A nanobody against 2-hydroxychromene-2-carboxylate isomerase

A glutamate projects from a helix of the target, 2-hydroxychromene-2-carboxylate isomerase from Hyphomicrobiales, placing a negative charge beside a valine and an isoleucine where the starting nanobody sits. Every structure and every verdict on binding here comes from computation, not measurement.

Target sequence: MADKDPIAFYFDIFSPFAYLASHRIDAIAMRYGRTTDWRPVLVGITVLKVMGMKPLMTYPLKGPYLRRDAERLAQMWNVPFQFHGLKGHHSLNAMRAYVWLKQSDPALAKRFAQAMYRRLWVDNQDITQPEDVMVEAAKLGIDTTELRAAITSDAIKKALKDEVESAINKGVFGVPFVIADDEPFFGCDHLPMLEHWLEHGRWKTA

Starting nanobody: QVQLVESGGGLVQVGGSLRLSCVVSGSTLDLPIIGWYRQAPGKRREMVADILGDIEPDYAGSVKGRFTISRDNAKKTSYLQMNNVKPEDTGVYYCRLSVLGEYWGQGTQVTVSS

Structure prediction before any mutation:
């Protein structure tokens, strides 16, 4: 059951669709006897710079559609969600914290990522400042003195850079992005295609 | 074809300054993941400085405060400003570009004389 590589789930806390997908991806993997590896990405300040693009939510016609789509998906999936326009914010400190936690306790790192997701997409609170991160980490019993030292350390800053570089070189252009057995899937709307792939190992059903 | 050409190496006295350039050709993308590495005689190639997107540049501990990496996307060029050089900075300096593949230049020699 655990002989195959983990399913890579590329995520960014600042993505509402990655938040939504985060509620389903582990259950999908478990159904097919697989595990997940949650890999951090900084879409707005790295991936989009590679592509010369702006965040999708900022485009005039597409942005309003995507906000509606996130809201209706949350309703269909029974996921708590309040979409509010947040400005001037980023997930850098949260993702540095995620990387540090994952090095010793991947399960705790996932709980931390989910706490940061809820803070942003349910409670509509900022996640940008180190104190925003420490508040949520403290609720999980994480040593915030150690965490604050970690997210300012050269080692953790480099570790996150390496993760993002790896994602870009595997062709990750946005989140949520899933790679299972070298097959890529972008977006919440491709989770059914992921399930088809995990079930059959091929695209043709006949 | 993506090609990287370093220049600006040479002889520099201890405490002096030198500016290395890396011109990237054969790519239409900005230089989102670009860095500088060096290899001293008899040693492995090591990271000196790199840039990833808008994240602050990362530096090896041995060069912090003395070296500065930058890029000019319009010119497809990365720079390494080397100040207050030390004998330990002697080596071949390579630029590295990581965009849908890993690309290296042929290197430029820096020799710090005492």
């Amino acid at each position: 059951m655990a002989d195959k590589d983990p399913i890579a789930f590329y995520f960014d806390i600042f993505s509402p669709f990655a938040y939504l997908a985060s509620h389903r991806i582990d259950a999908i993997a478990m159904r097919y006897g697989r595990t997940t590896d949650w890999r951090p990405v900084l879409v707005g300040i790295t991936v989009l710079k590679v592509m010369g693009m702006k965040p999708l939510m900022t485009y005039p016609l597409k942005g309003p559609y995507l906000r509606r789509d996130a809201e209706r998906l949350a309703q269909m999936w029974n996921v708590p969600f309040q979409f509010h326009g947040l400005k001037g914010h980023h997930s850098l400190n949260a993702m540095r914290a995620y990387v540090w936690l994952k090095q010793s306790d991947p399960a705790l790192a996932k709980r931390f990522a989910q706490a940061m997701y809820r803070r942003l997409w349910v409670d509509n609170q900022d996640i940008t400042q180190p104190e925003d991160v420490m508040v949520e980490a403290a609720k999980l019993g994480i040593d915030t003195t150690e965490l604050r030292a970690a997210i300012t350390s050269d080692a953790i800053k480099k570790a996150l850079k390496d993760e993002v570089e790896s994602a870009i070189n595997k062709g990750v252009f946005g989140v949520p992005f899933v790679i299972a057995d070298d097959e890529p899937f972008f977006g919440c709307d491709h989770l059914p295609m992921l399930e088809h792939w995990l079930e059959h190992g091929r695209w043709k059903t006949a | 074809q993506v090609q990287l050409v370093e220049s600006g190496g040479g002889l520099v006295q201890v405490g002096g300054s030198l500016r290395l350039s890396c011109v990237v050709s054969g790519s239409t993308l900005d230089l989102p993941i670009i860095g500088w590495y060096r290899q001293a005689p008899g040693k492995r190639r090591e990271m000196v400085a790199d840039i990833l997107g808008d994240i602050e540049p990362d530096y090896a501990g041995s060069v912090k405060g003395r070296f500065t990496i930058s890029r000019d996307n319009a010119k497809k060029t990365s720079y390494l400003q080397m100040n207050n050089v030390k004998p330990e900075d002697t080596g071949v300096y390579y630029c590295r570009l990581s965009v849908l593949g890993e690309y290296w230049g042929q290197g430029t020699q820096v020799t710090v004389s005492s």

With residues numbered sequentially along each chain, that glutamate is the target's E165. The nanobody's CDR3 loop meets it and nearby N169, CDR1 lies against target V50, E165 and I168, and CDR2 reaches from target I45 and K49 across to K161. Each mutant is made from, and compared with, the best design so far. All substitutions are in the binder.

1. What happens with I33→N in CDR1 and P57→D in CDR2? Result: The pair is predicted to weaken binding. I33 rests against target E165 and I168, while P57 only grazes target K161. The mutant cannot be placed reliably on the target, so its contacts are unknown and neither substitution can be singled out.

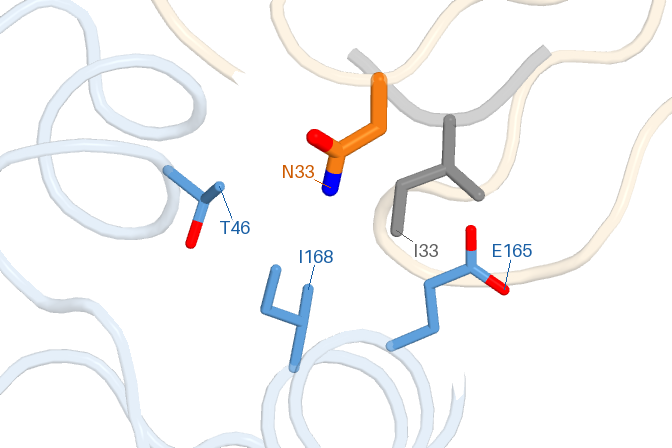
I33→N is shown with target T46, E165 and I168, with the old side chain gray, the new one orange and target residues blue. Dashes in these pictures mark polar contacts in a single prediction; the text follows the consensus of the predictions, so the two can differ.

2. How does the design respond to D58→N in CDR2 with S98→D in CDR3? Result: This mutant is a poorer predicted binder. D58 lies against target K161 and near the like-charged D154, and S98 hydrogen-bonds to target E165 and N169. No dependable pose emerges. An aspartate beside E165 may be repelled, outweighing any relief near D154, but the two effects are not separated.

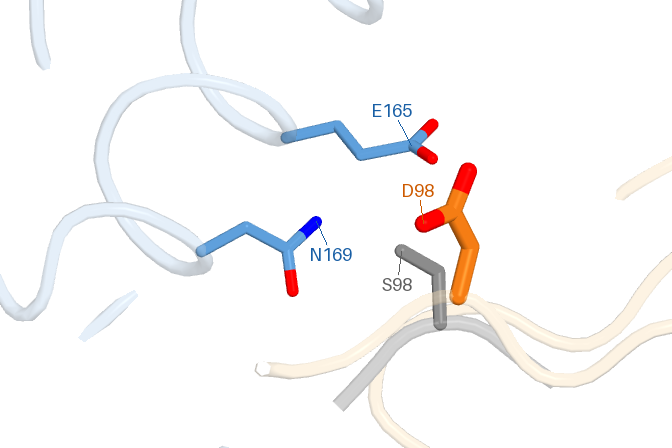
S98→D is laid onto the earlier design's pose, beside target E165 and N169.

3. What does L52→F do in CDR2? Result: The modelled interface improves greatly, and the substitution is carried forward. Leucine contacts target T46, K161 and V164; phenylalanine keeps these and reaches E165 too. Its broad ring probably covers more of the nonpolar surface, which includes the carbon stems of lysine and glutamate. Binder P32 also gains contact with target K49. The improvement comes although binder E56 loses salt bridges to target R96 and K157, and binder K64 its bridge to target D154.

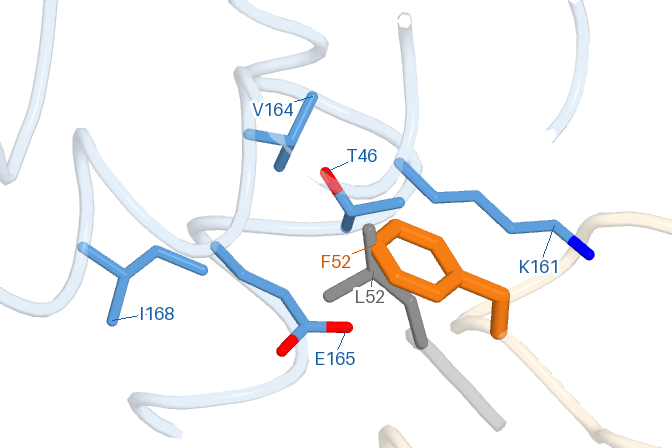
L52→F appears among target T46, K161, V164, E165 and I168.

4. What follows from R96→N in the binder's CDR3? Result: It is computed to be strongly unfavorable. The arginine forms a salt bridge with target E165, and the mutant has no convincing placement. Asparagine, short and neutral, presumably cannot replace that pairing.

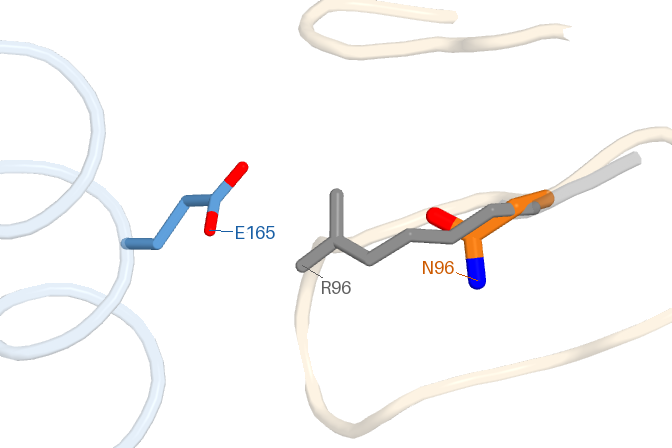
R96→N is drawn with target E165.

5. How do P32→L in CDR1 and F52→I fare together? Result: Predicted binding is much weaker. L32 keeps proline's contacts with target K49 and V50 and adds T46. I52 still meets target K161 and V164 but loses the ring's contacts with T46 and E165. Reduced coverage at 52, extra bulk at 32, or both could be responsible.

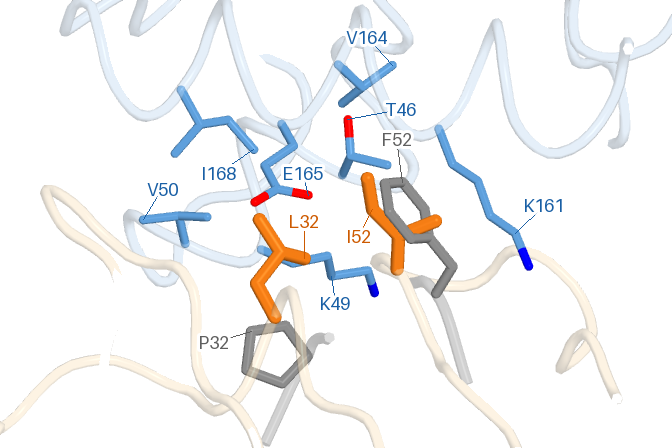
F52→I and P32→L are shown with target T46, K49, V50, K161, V164, E165 and I168.

6. What is the effect of S98→G? Result: Predicted binding is essentially unchanged, and the best design so far keeps its serine. Glycine gives up the hydrogen bond to target E165 and only brushes E165 and N169. In possible compensation, binder V99 meets target V50, and the backbone of binder L100 hydrogen-bonds to target N169.

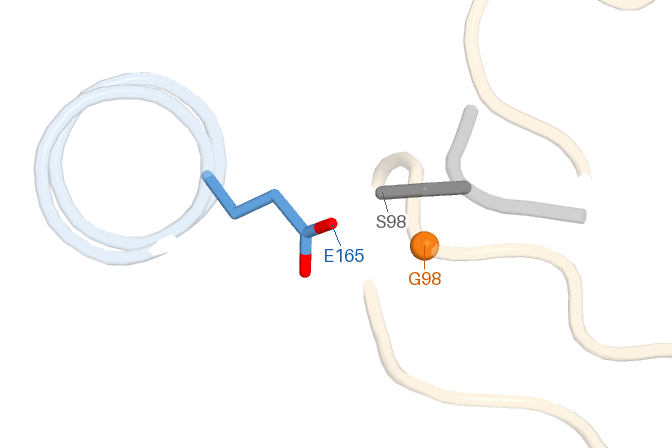
S98→G appears beside target E165.

7. Where does F52→M lead? Result: The modelled interface deteriorates sharply. Methionine touches target T46, K161 and V164 but, like the original leucine, misses E165. Binder P32 also loses its packing against target K49, and binder D54 against target I45. A flexible chain seems a poor substitute for the flat ring.

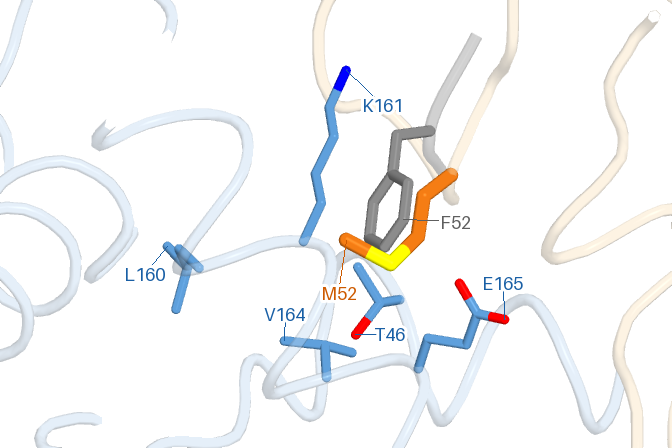
F52→M is drawn among target T46, L160, K161, V164 and E165.

8. What comes of pairing I33→V with D54→S in CDR2? Result: The mutant is a far poorer predicted binder. I33 by now only skims target V50, E165 and I168. D54 does more, lying against target I45 and K49, with a backbone-to-backbone hydrogen bond to the first and a salt bridge to the second. Losing that charge is a plausible cause, but the mutant's pose is uncertain and valine may contribute.

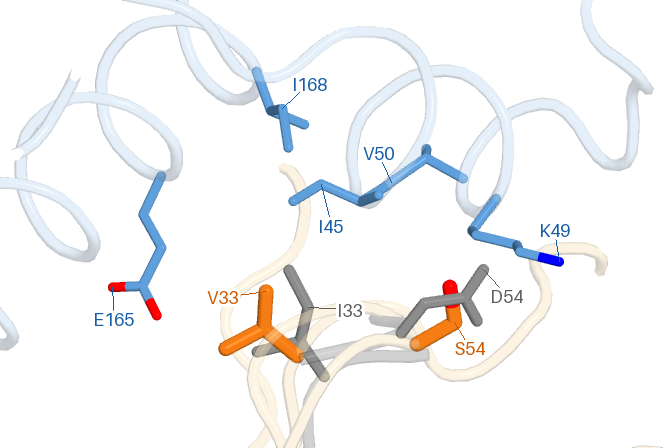
D54→S and I33→V are shown with target I45, K49, V50, E165 and I168.

9. How does R96→L compare? Result: It is predicted to weaken binding severely. Leucine cannot form arginine's salt bridge to target E165, and no trustworthy pose is found. Since polar and hydrophobic replacements both fare badly, the long, positively charged side chain is probably what matters.

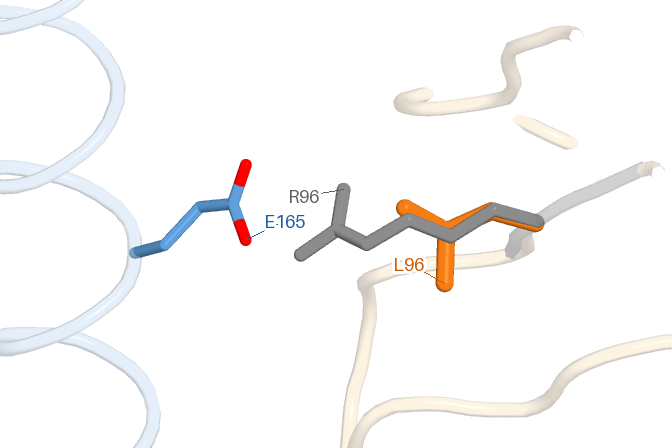
R96→L is laid onto the earlier design's pose, with target E165.

10. What happens when S98→G is combined with L100→G in CDR3? Result: The pair is computed to be favorable, and both substitutions are kept. Previously S98 hydrogen-bonds to target E165, and L100 scarcely reaches target I168 and N169. Now both glycines hydrogen-bond to N169 through their backbones, and binder I33 settles against target V50. S98→G alone is neutral, so L100→G appears necessary, by itself or with its partner. Removing side chains may let the loop fit closer to the helix.

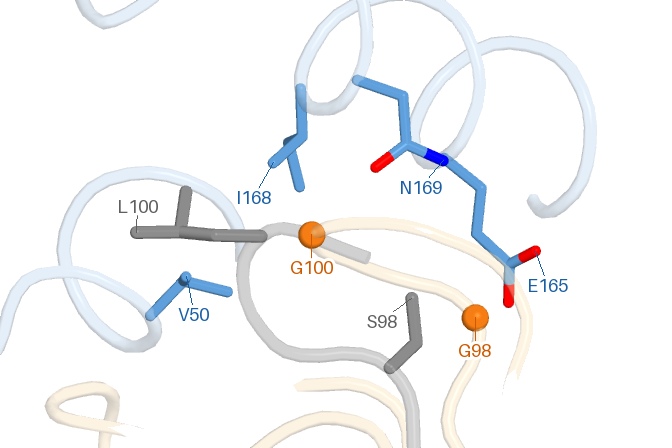
S98→G and L100→G appear with target V50, E165, I168 and N169.

11. What does P32→V change? Result: The modelled interface deteriorates. Valine retains contact with target K49 and V50 and adds T46, but binder L29 and I33 come away from V50, and binder F52 from target E165. Despite new contacts elsewhere, the branched side chain may push its neighbors out of place.

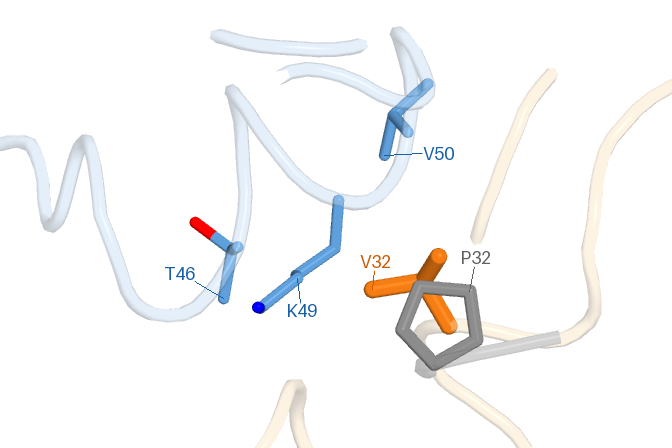
P32→V is shown against target T46, K49 and V50.

12. How does T28→D in CDR1 fare? Result: It gives a poorer predicted binder. Neither residue makes lasting contact with the target. Binder I33 loses its contact with target V50, but the contacts do not reveal why.

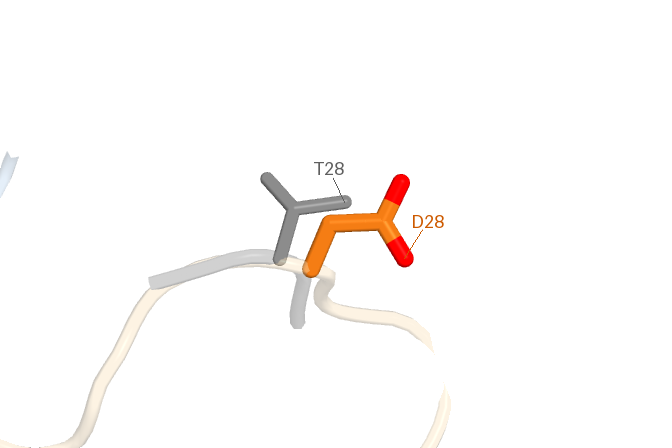
T28→D is shown with no target residue near enough to draw.

13. What follows from F52→E together with G98→N? Result: The combination is computed to be highly unfavorable. The nanobody adopts a different pose. E52 trades the ring's packing for glancing contact with target I45, K49 and K161, while N98 lies against target K49 instead of bonding to N169. A charge on the ring's nonpolar seat, or a side chain on the close-fitting CDR3, could drive the rearrangement.

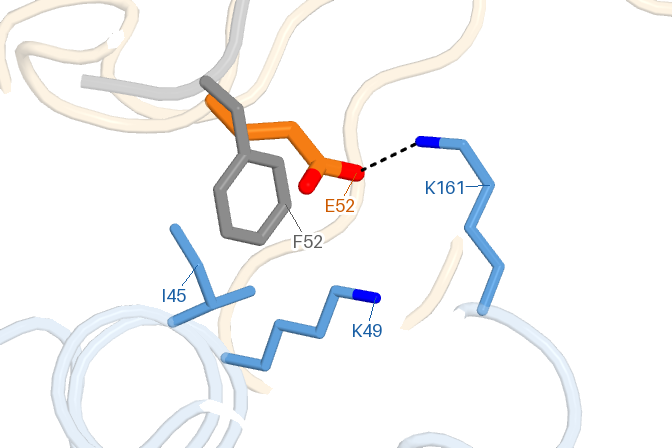
F52→E is drawn with target I45, K49 and K161, with the old binder laid onto the new pose.

14. What is the effect of L29→I in CDR1? Result: This substitution is predicted to weaken binding. Leucine rests on target V50, which isoleucine hardly reaches. Binder I33 also leaves V50, and binder G98 loses its backbone hydrogen bond to target N169. The isomers are equal in size, so the position of the branch probably matters.

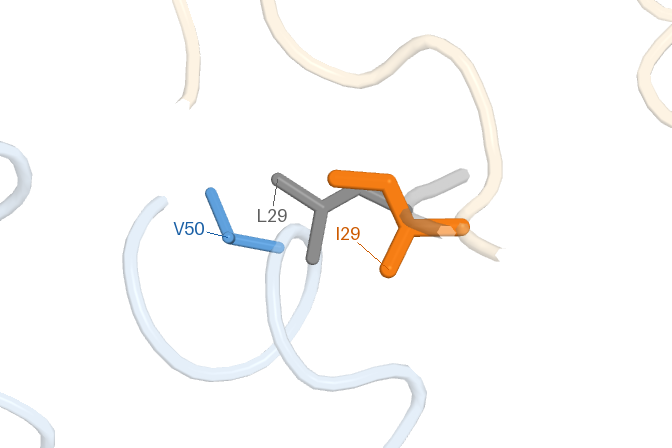
L29→I appears beside target V50.

15. How does the design respond to P32→A? Result: It is predicted to strengthen binding greatly, and the mutant becomes the best design so far. Alanine keeps the contacts with target K49 and V50, while binder D30 gains packing against V50 and binder V99 against target E165. A small residue free of proline's ring may let CDR1 seat more snugly. The gain comes even though binder E102 now sits near the like-charged E165.

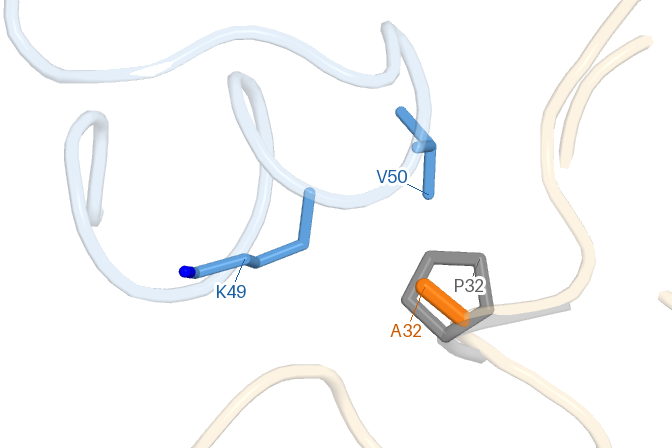
P32→A is shown with target K49 and V50.

16. What does A32→L do? Result: The modelled interface deteriorates markedly. Leucine adds target T46 to the contacts with K49 and V50. However, binder D30 loses its backbone hydrogen bond and packing with V50, and binder I33 shifts from V50 to target E165. As with valine, reaching T46 seems to come at the expense of the loop's hold on V50.

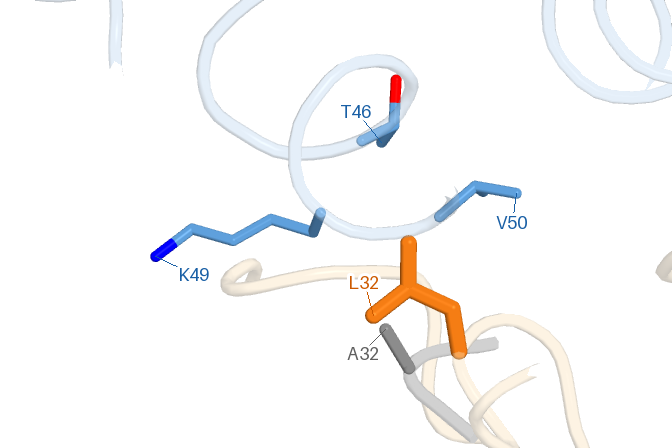
A32→L is drawn against target T46, K49 and V50.

17. What comes of D30→F in CDR1 with V99→S in CDR3? Result: The mutant is a much poorer predicted binder. D30 packs and shares a backbone hydrogen bond with target V50, whereas F30 has no stable target contact. S99 exchanges valine's packing against target E165 and I168 for contact with K161 and hydrogen bonds to K158, D162 and E165. The pose shifts, taking binder A32 and I33 off V50. The new bonds apparently do not repay these losses, though neither substitution is tested alone.

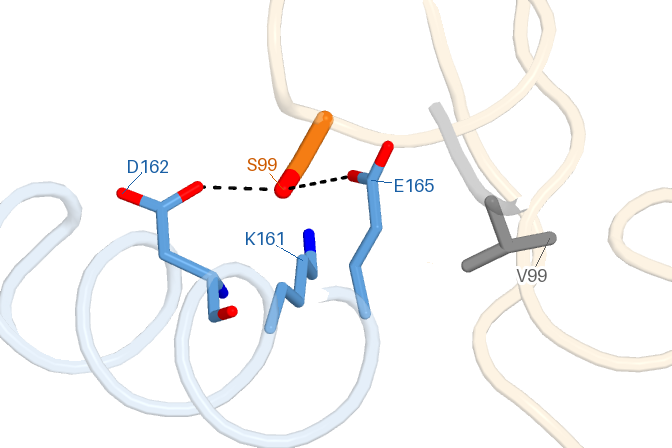
V99→S appears with target K161, D162 and E165, with the old binder laid onto the new pose.

The best design overall is mutant 15, which carries P32→A, L52→F, S98→G and L100→G. It is a far better predicted binder than the start, and its interface is modelled with confidence.

Final sequence: QVQLVESGGGLVQVGGSLRLSCVVSGSTLDLAIIGWYRQAPGKRREMVADIFGDIEPDYAGSVKGRFTISRDNAKKTSYLQMNNVKPEDTGVYYCRLGVGGEYWGQGTQVTVSS

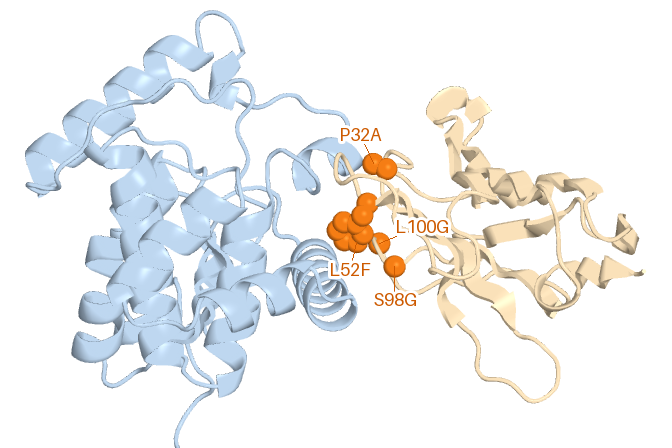
The whole final complex is shown with the target pale blue, the binder pale orange and the side chains that differ from the start as orange spheres.

Along the target's helix, the predictions favor an aromatic ring at binder position 52, spanning target K161, V164, E165 and the adjacent loop's T46, and an arginine at binder position 96 to pair with E165. They also favor a glycine-rich CDR3, in which the backbones of G98, G100 and G101 hydrogen-bond to target N169 while binder V99 covers target E165 and I168.

Around target V50, they favor a small alanine at binder position 32 and leucine at 29, with binder D30 and I33 staying in contact. The best model also retains binder D54 against target I45 and K49, and salt bridges from binder D50 and D58 to target K161, although no mutant isolates their roles. The predictions disfavor valine or leucine at 32, nonaromatic residues at 52, neutral residues at 96, isoleucine at 29 and aspartate at 28. An added contact appears to be worth little if it loosens the nanobody's fit around target V50 and E165.